# Reshaping a nanobody against a response regulator receiver domain

The target was the CheY-like receiver domain of a response regulator from Candidatus Brocadiales, and the binder was a 125-residue nanobody. All structures and binding outcomes here were predicted by computer, not measured.

Target sequence: MNTILVVDDNTNICYMMKHYLEEMKYDVITSHSGMDALEKVKNLKPDVMLLDIVMTGMGGLEVLRRVRLFDKDIGIIMISGLLDNTFSKTAFENGADEYITKPFDLDHLHECILVDLIMRSKQ

Starting nanobody: EVQLVESGGGVVQPGGSLRLSCAASGFRNDAQRLYWYRQAAGIERELIAYINQFDKANYVDSVKGRFTISRDNSENTMYLQMNSLRAEDTGLYYCARPPDAGYSGGPSVLDNYHWGQGTLVTVSS

The two are predicted to dock like this:
């Protein structure tokens, strides 16, 4: 029922997360670039976006900023291999709901998605 | 041994305030996500707020603007400041914490949480 958009320019990471989340009964859309991600948020209206920060071309923090200009309801969970807490502060200031560092526990990822959906439900 | 102990509950009139505490002990990673749940009579526990490991607070709409979560890591204590209390806020308030990484002992994510015993908040005229 809920739709998750996974944005990472590493296709192996996208498909790993897609397979896991589909086993958890989510509908999953993937995107490998920032511009494609923006288009998919506008056109497909996913409930939660999992957004990698470091991507070729438009990075995840810029995607976050642009999405929040037109969609304040989508849940946004940042995913990053960057250990510097400056990036997490910037992400939260720009409207991200959560920040997960790589490598991450898949149960923790699922918990973050569930909590984000609860916090943004409904109604 | 790990423990979460809630305190600060009581009886208050509508529009009043209470401050709940959740003291955590026995955990190795004290800067973790901490949750507040509440349970009204006859209803399952519901998540109302949490503070993540980056001290970012998140709230459900029904408490947003009225409740404020904070954390004092030097005392391993989380707080919930509850203002403008309403009759529907009456219930048993629990704090909760996910298990340390790598633990999975139940069929759902919530089954693996550590829970406190709860502190009762009664909002009545």

Residues are numbered sequentially along each chain, not by an antibody scheme.

The starting design sat across a surface that was partly oily and partly acidic. The binder's Tyr35, Leu47, Tyr50 and Val60 covered a helical patch formed by target Val115, Ile118 and Met119, while Phe54 and Lys56 of CDR2 leaned on target Phe92. Binder Arg33 formed a salt bridge with target Glu98, to which binder Asn52 added a hydrogen bond. Target Glu111 accepted hydrogen bonds from the binder's Tyr35 and Tyr113.

Each mutant was compared with its parent, the best design up to that point.

## The central face and its flanking loops

The first mutant combined Y35W, Y50F and V109I. In the parent, Tyr35 bonded to target Glu111, both tyrosines rested on target Val115, Tyr50 also met target Met119, and Val109 lay against Glu111. The mutant scored far below the parent and could not be placed on the target with confidence. The bulkier tryptophan may have crowded the interface, but the three conservative-looking swaps were not tested separately.

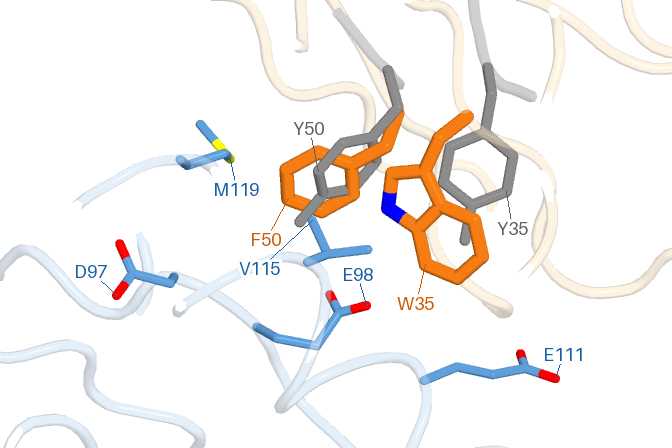
The Y50F and Y35W swaps near target Glu98, Glu111, Val115 and Met119, with old side chains in gray, new ones in orange and target residues in blue. Each close-up shows one of several predicted models, with close polar atoms joined by dashes; the discussion ignores those that don't recur across predictions.

Next came R33T, Y50D, F54S and Y59L. Arg33 had paired with target Glu98, and Tyr50 had covered the helical patch. Phe54 had nestled among target Ser88, Phe92 and Tyr99, while Tyr59 only grazed target Met119. Computed binding went down sharply, and no reliable arrangement of the complex emerged. Removing a salt bridge and two well-packed rings, while adding an acid near an acidic surface, was probably too much at once.

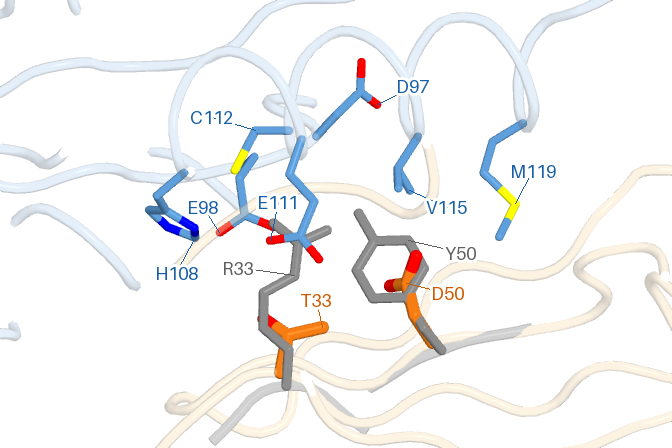
R33T and Y50D, with the mutant laid onto the parent's pose, near target Glu98, Cys112, Val115 and Met119.

Y50H, K56I and N58W all fell in CDR2. They replaced the tyrosine on the helical patch, the lysine on target Phe92, and an asparagine just within reach of target Asp97 and Met119. This set was predicted to be severely damaging. Its position on the target was too uncertain to read contacts from, though a more polar ring at 50 or an oversized one at 58 could have been responsible.

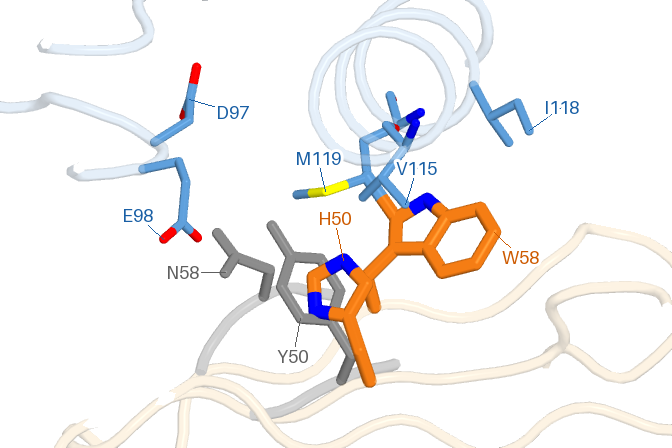
Y50H and N58W beside target Asp97, Val115, Ile118 and Met119.

Another mutant joined N58W to S104K and V109N. Asn58 had brushed target Asp97 and Met119, Ser104 had skimmed target Asp107, and Val109 had rested on target Glu111. The combination was computed to be highly unfavorable, again without a trustworthy model of the complex. Tryptophan at 58, shared with the previous mutant, was a reasonable suspect, although it was never tried alone.

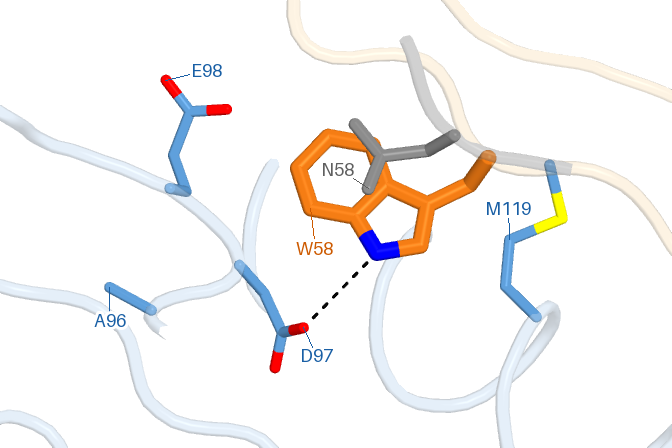
N58W with target Ala96, Asp97, Glu98 and Met119.

## CDR2 beside target Phe92 and Met119

The single swap K56L exchanged the lysine lying on target Phe92 for an uncharged side chain. It was predicted to be neutral, and the parent was retained. Leu56 rested on the same ring, suggesting that lysine had contributed mainly through its hydrocarbon stem.

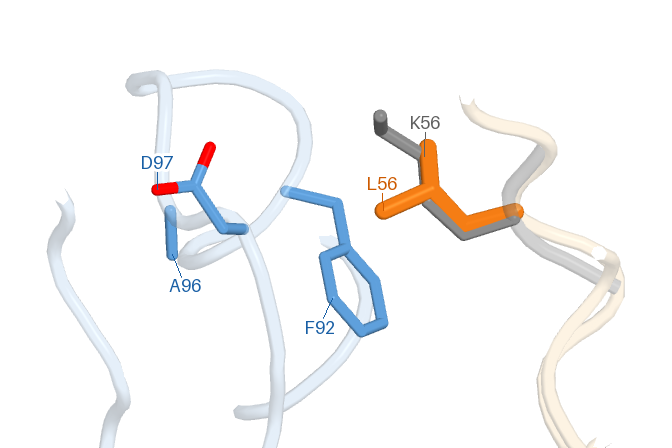
K56L next to target Phe92, Ala96 and Asp97.

N58M altered the asparagine that scarcely reached target Asp97 and Met119. Computed binding went up, and this mutant became the parent. Met58 now packed against both residues. Being long, unbranched and flexible, methionine probably filled space that asparagine had left open.

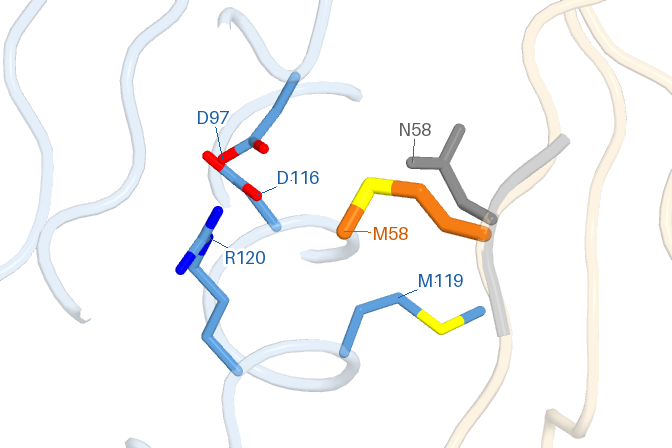
N58M among target Asp97, Asp116, Met119 and Arg120.

## Around target Glu98 and Glu111

Y35F, Y50N, N52V and Y103V were then made together. Tyr35 and Asn52 had hydrogen-bonded to target Glu111 and Glu98 respectively, Tyr50 had covered target Val115 and Met119, and Tyr103 had faintly touched target Asp105. The swaps were predicted to be tolerated, but offered no clear gain and were not kept.

Both hydrogen bonds disappeared, yet Phe35 stayed on target Val115 and Asn50 on target Met119. Binder Val52 and Gln53 gained contact with target Phe92, amid other shifts in packing. New nonpolar contact may have offset the lost polar bonds.

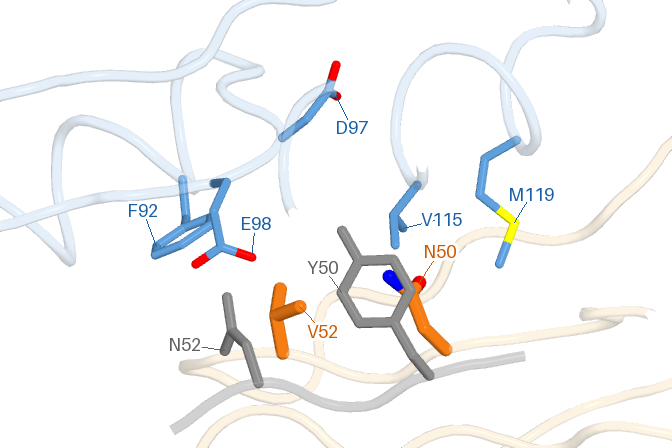
Y50N and N52V near target Phe92, Glu98, Val115 and Met119.

The following mutant carried R33I, Y35H and Y103M. In the parent, Arg33 bridged to target Glu98, Tyr35 engaged target Glu111 and Val115, and Tyr103 sat at the edge of target Asp105. The result scored well below the parent. Ile33 and His35 made only glancing contacts and Met103 made no lasting one, while binder Tyr50 left target Met119 to bond with Glu98. Unlike phenylalanine, histidine at 35 did not preserve the packing on Val115, which may have compounded the loss of the arginine.

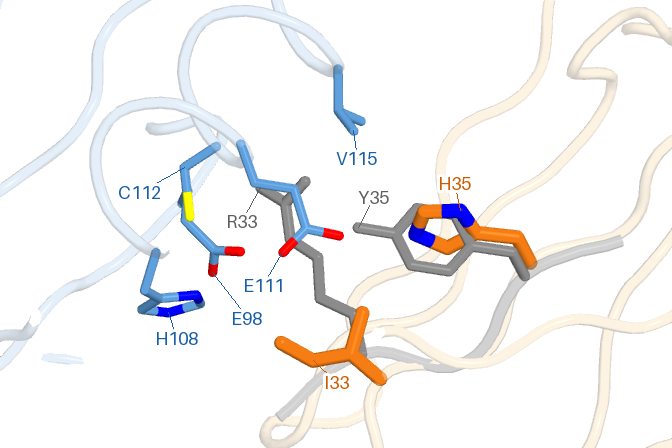
R33I and Y35H facing target Glu98, His108, Glu111 and Val115.

## The CDR2 tip and the CDR3 loop

K56H, A101R and G106S changed the lysine on target Phe92 and two CDR3 residues without stable target contacts. The trio was predicted to be beneficial and was carried forward. His56 remained on Phe92, and neither Arg101 nor Ser106 engaged the target. Binder Tyr50 gained a hydrogen bond to target Glu98 as Arg33 lost its salt bridge there, and binder Tyr50 and Val60 came off target Met119. These contacts did not readily explain the gain.

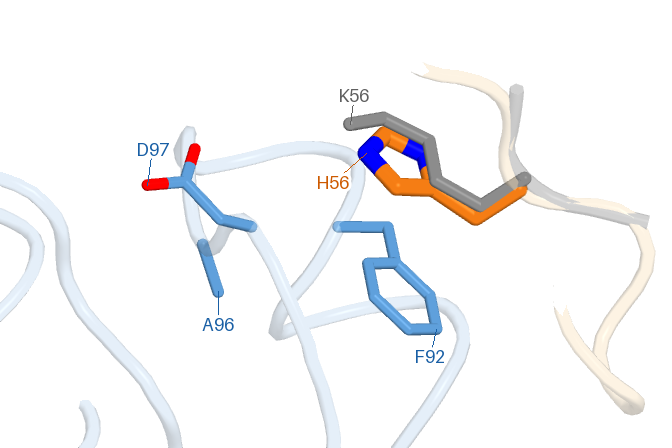
K56H alongside target Phe92, Ala96 and Asp97.

On that parent came D55G, S104K, G105V and V109L. Of the old residues, only Val109 consistently touched the target, at Glu111. The mutant scored above its parent and replaced it.

Val105 settled against target Asp107, His110, Glu111 and Leu114, and Leu109 also met Leu114, whereas Gly55 and Lys104 found no steady partner. Binder Arg33 switched from target Glu111 back to Glu98, and binder Tyr50 returned to target Met119, giving up its bond to Glu98. Placing a side chain where glycine had none plausibly extended the interface along the helix, though no single swap could be credited.

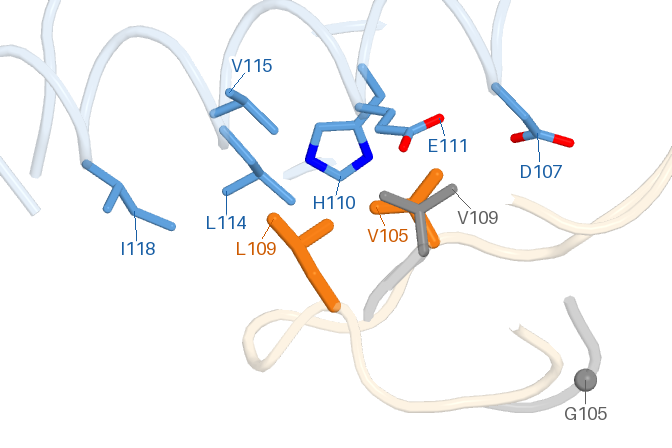
V109L and G105V, with the old binder laid onto the new pose, near target Asp107, His110, Glu111 and Leu114.

P98G replaced a CDR3 proline that only brushed target Glu111. The swap was computed to be unfavorable. Gly98 had no stable contact, and although binder Leu109 now reached Glu111, binder Val105 lost touch with it. So did binder Tyr103, which in this parent had been hydrogen-bonded to that glutamate. The rigid proline had probably helped hold the loop in shape.

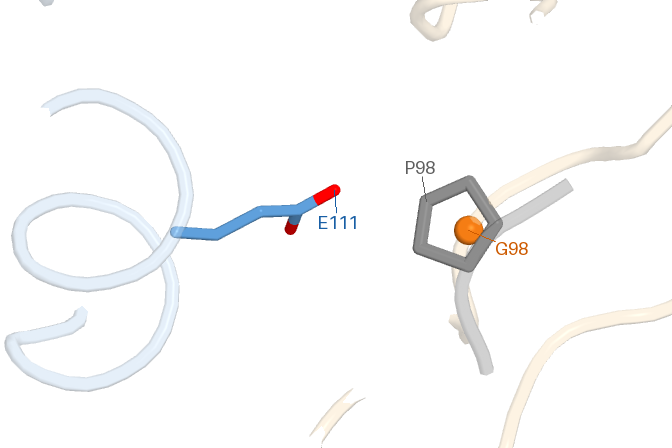
P98G near target Glu111.

A31N, M58Q, Y103T and Y113L followed. Ala31 had no regular partner, Met58 lay on target Asp97 and Met119, and both tyrosines bonded to target Glu111. Computed binding fell. Gln58 kept methionine's partners and Asn31 stayed clear of the target, but Thr103 and Leu113 barely reached it. The lost tyrosine hydrogen bonds offered the most visible explanation, though a more polar residue at 58 may also have contributed.

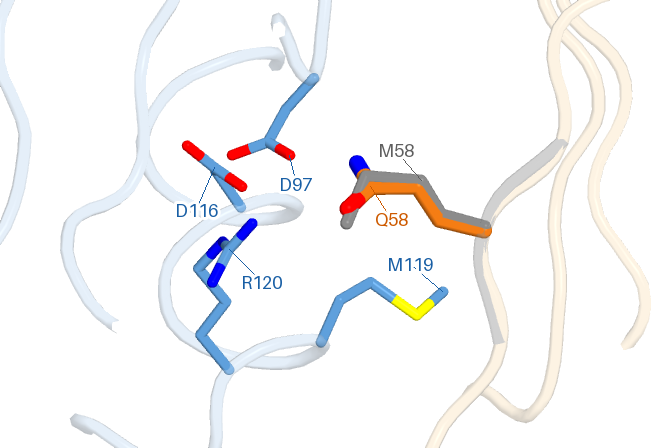
M58Q beside target Asp97, Asp116, Met119 and Arg120.

## The edge at target Asp97

H56R put arginine in place of the histidine resting on target Phe92. It was predicted to be strongly deleterious. Arg56 nevertheless kept that contact, bonded to the backbone of target Ala96 and formed a salt bridge with target Asp97, so the contacts did not account for the outcome. In general, new polar bonds need not repay the cost of stripping water from charged groups and immobilizing a long side chain.

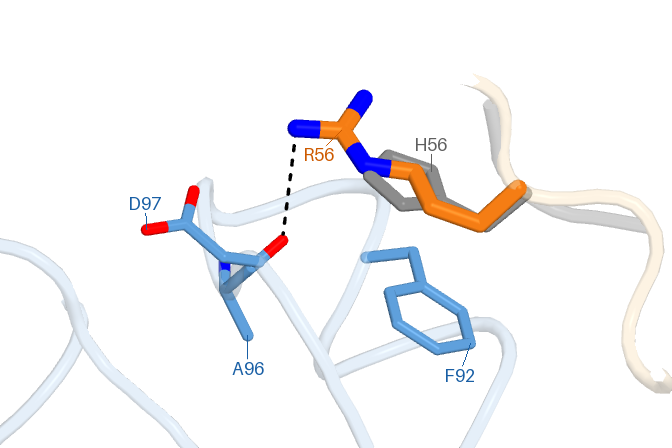
H56R with target Phe92, Ala96 and Asp97.

The next mutant combined M58S, P98E, Y103R and P107G. Met58 had packed against target Asp97 and Met119, and Tyr103 had bonded to target Glu111. Pro98 had grazed that same glutamate, and Pro107 target Leu114 and Gln123. Computed binding dropped steeply.

Ser58 and Arg103 made only marginal contacts, and Gly107 no steady one. The binder's new Glu98 bonded to target His108 but sat close to the negative charge of target Glu111. Repulsion, lost packing and a looser loop could all have played a part.

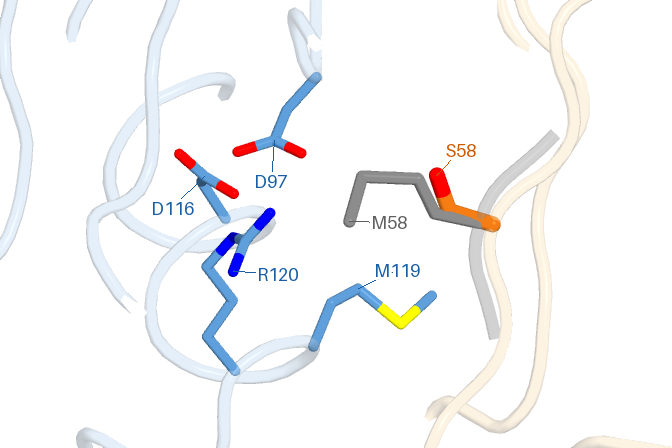
M58S near target Asp97, Asp116, Met119 and Arg120.

## Along the helix bearing target Glu111

Y35K, Y59P, V105L and S106K were introduced as a group. Tyr35 had engaged target Glu111 and Val115, and Val105 had sat on the same helix, while Tyr59 and Ser106 lightly touched target Met119 and Leu114 respectively. The mutant scored far below the parent.

Lys35 formed a salt bridge with target Glu111 but no longer covered Val115, and Leu105 retained only target Asp107. Pro59 remained peripheral, and Lys106 had no stable contact. A charge pair seemed a poor substitute for the ring at 35, and leucine may have fitted less neatly than compact valine, although neither effect was isolated.

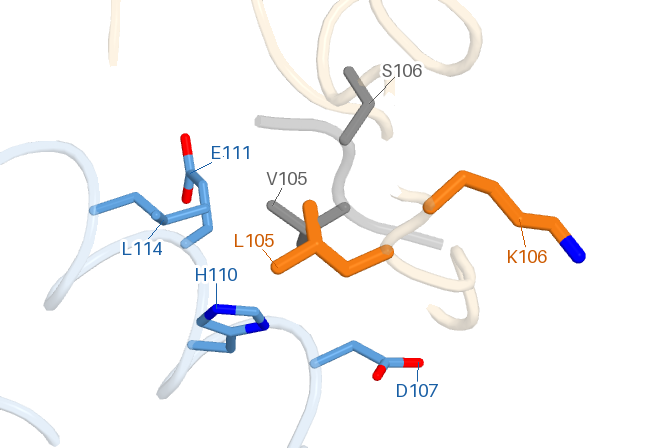
V105L and S106K by target Asp107, His110, Glu111 and Leu114.

D30S was combined with P98G, Y103T and Y113L. Asp30 had no consistent target contact, Pro98 skimmed target Glu111, and both tyrosines hydrogen-bonded to it. This mutant was predicted to be damaging. Ser30, Thr103 and Leu113 made no lasting contact, Gly98 hardly touched Glu111, and binder Leu47 came away from target Val115. The result again suggested that the CDR3 tyrosines mattered, but P98G had been unfavorable alone and might have been enough to explain it.

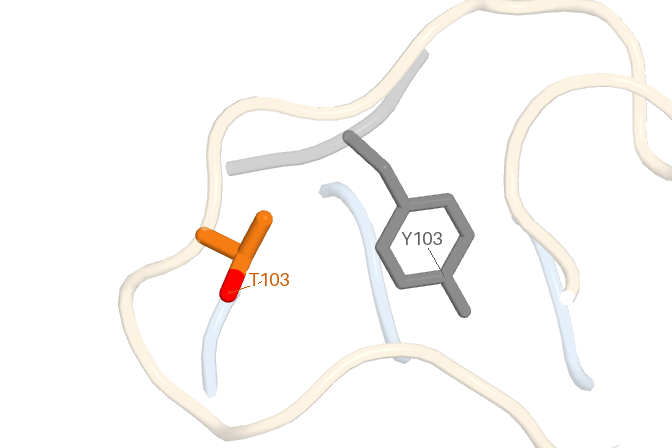
Y103T, with the old binder laid onto the new pose and no target residue close enough to be drawn.

## The whole interface

The best design overall carried D55G, K56H, N58M, A101R, S104K, G105V, G106S and V109L. It scored far above the starting nanobody, and its interface was predicted with confidence.

Final nanobody: EVQLVESGGGVVQPGGSLRLSCAASGFRNDAQRLYWYRQAAGIERELIAYINQFGHAMYVDSVKGRFTISRDNSENTMYLQMNSLRAEDTGLYYCARPPDRGYKVSPSLLDNYHWGQGTLVTVSS

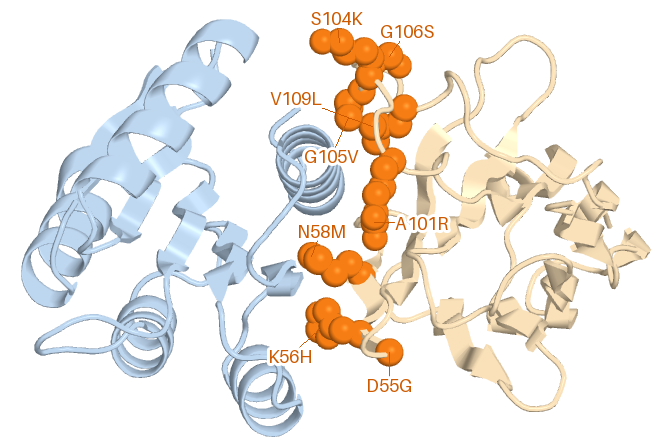
The final complex, with the target in pale blue, the binder in pale orange and side chains that differ from the start as orange spheres.

The predictions favored broad nonpolar coverage of target Val115, Ile118 and Met119, supplied by binder Tyr35, Leu47, Tyr50, Met58 and Val60. Flexible methionine at 58 was the only gain traced to a single swap. Position 35 appeared to prefer a tyrosine-sized aromatic ring, with the hydroxyl dispensable in one combination. Compact Val105 and its neighbor Leu109 extended the binder's coverage to target Leu114. At target Phe92, the favored design kept binder Phe54 and placed histidine at 56, where lysine and leucine had performed alike.

The target's acids were best served by binder Arg33 and Asn52 at Glu98, and by binder Tyr35, Tyr103 and Tyr113 at Glu111, with the binder's Pro98 probably bracing CDR3.

The clearest things to avoid in the binder were arginine at 56 and glycine at 98. Evidence from combined swaps also argued against tryptophan at 35 or 58, an acid near target Glu111, and shortening Arg33 or both of these CDR3 tyrosines. Overall, the predictions favored close packing at the edges of an intact interface, and an extra salt bridge was no guarantee of better computed binding.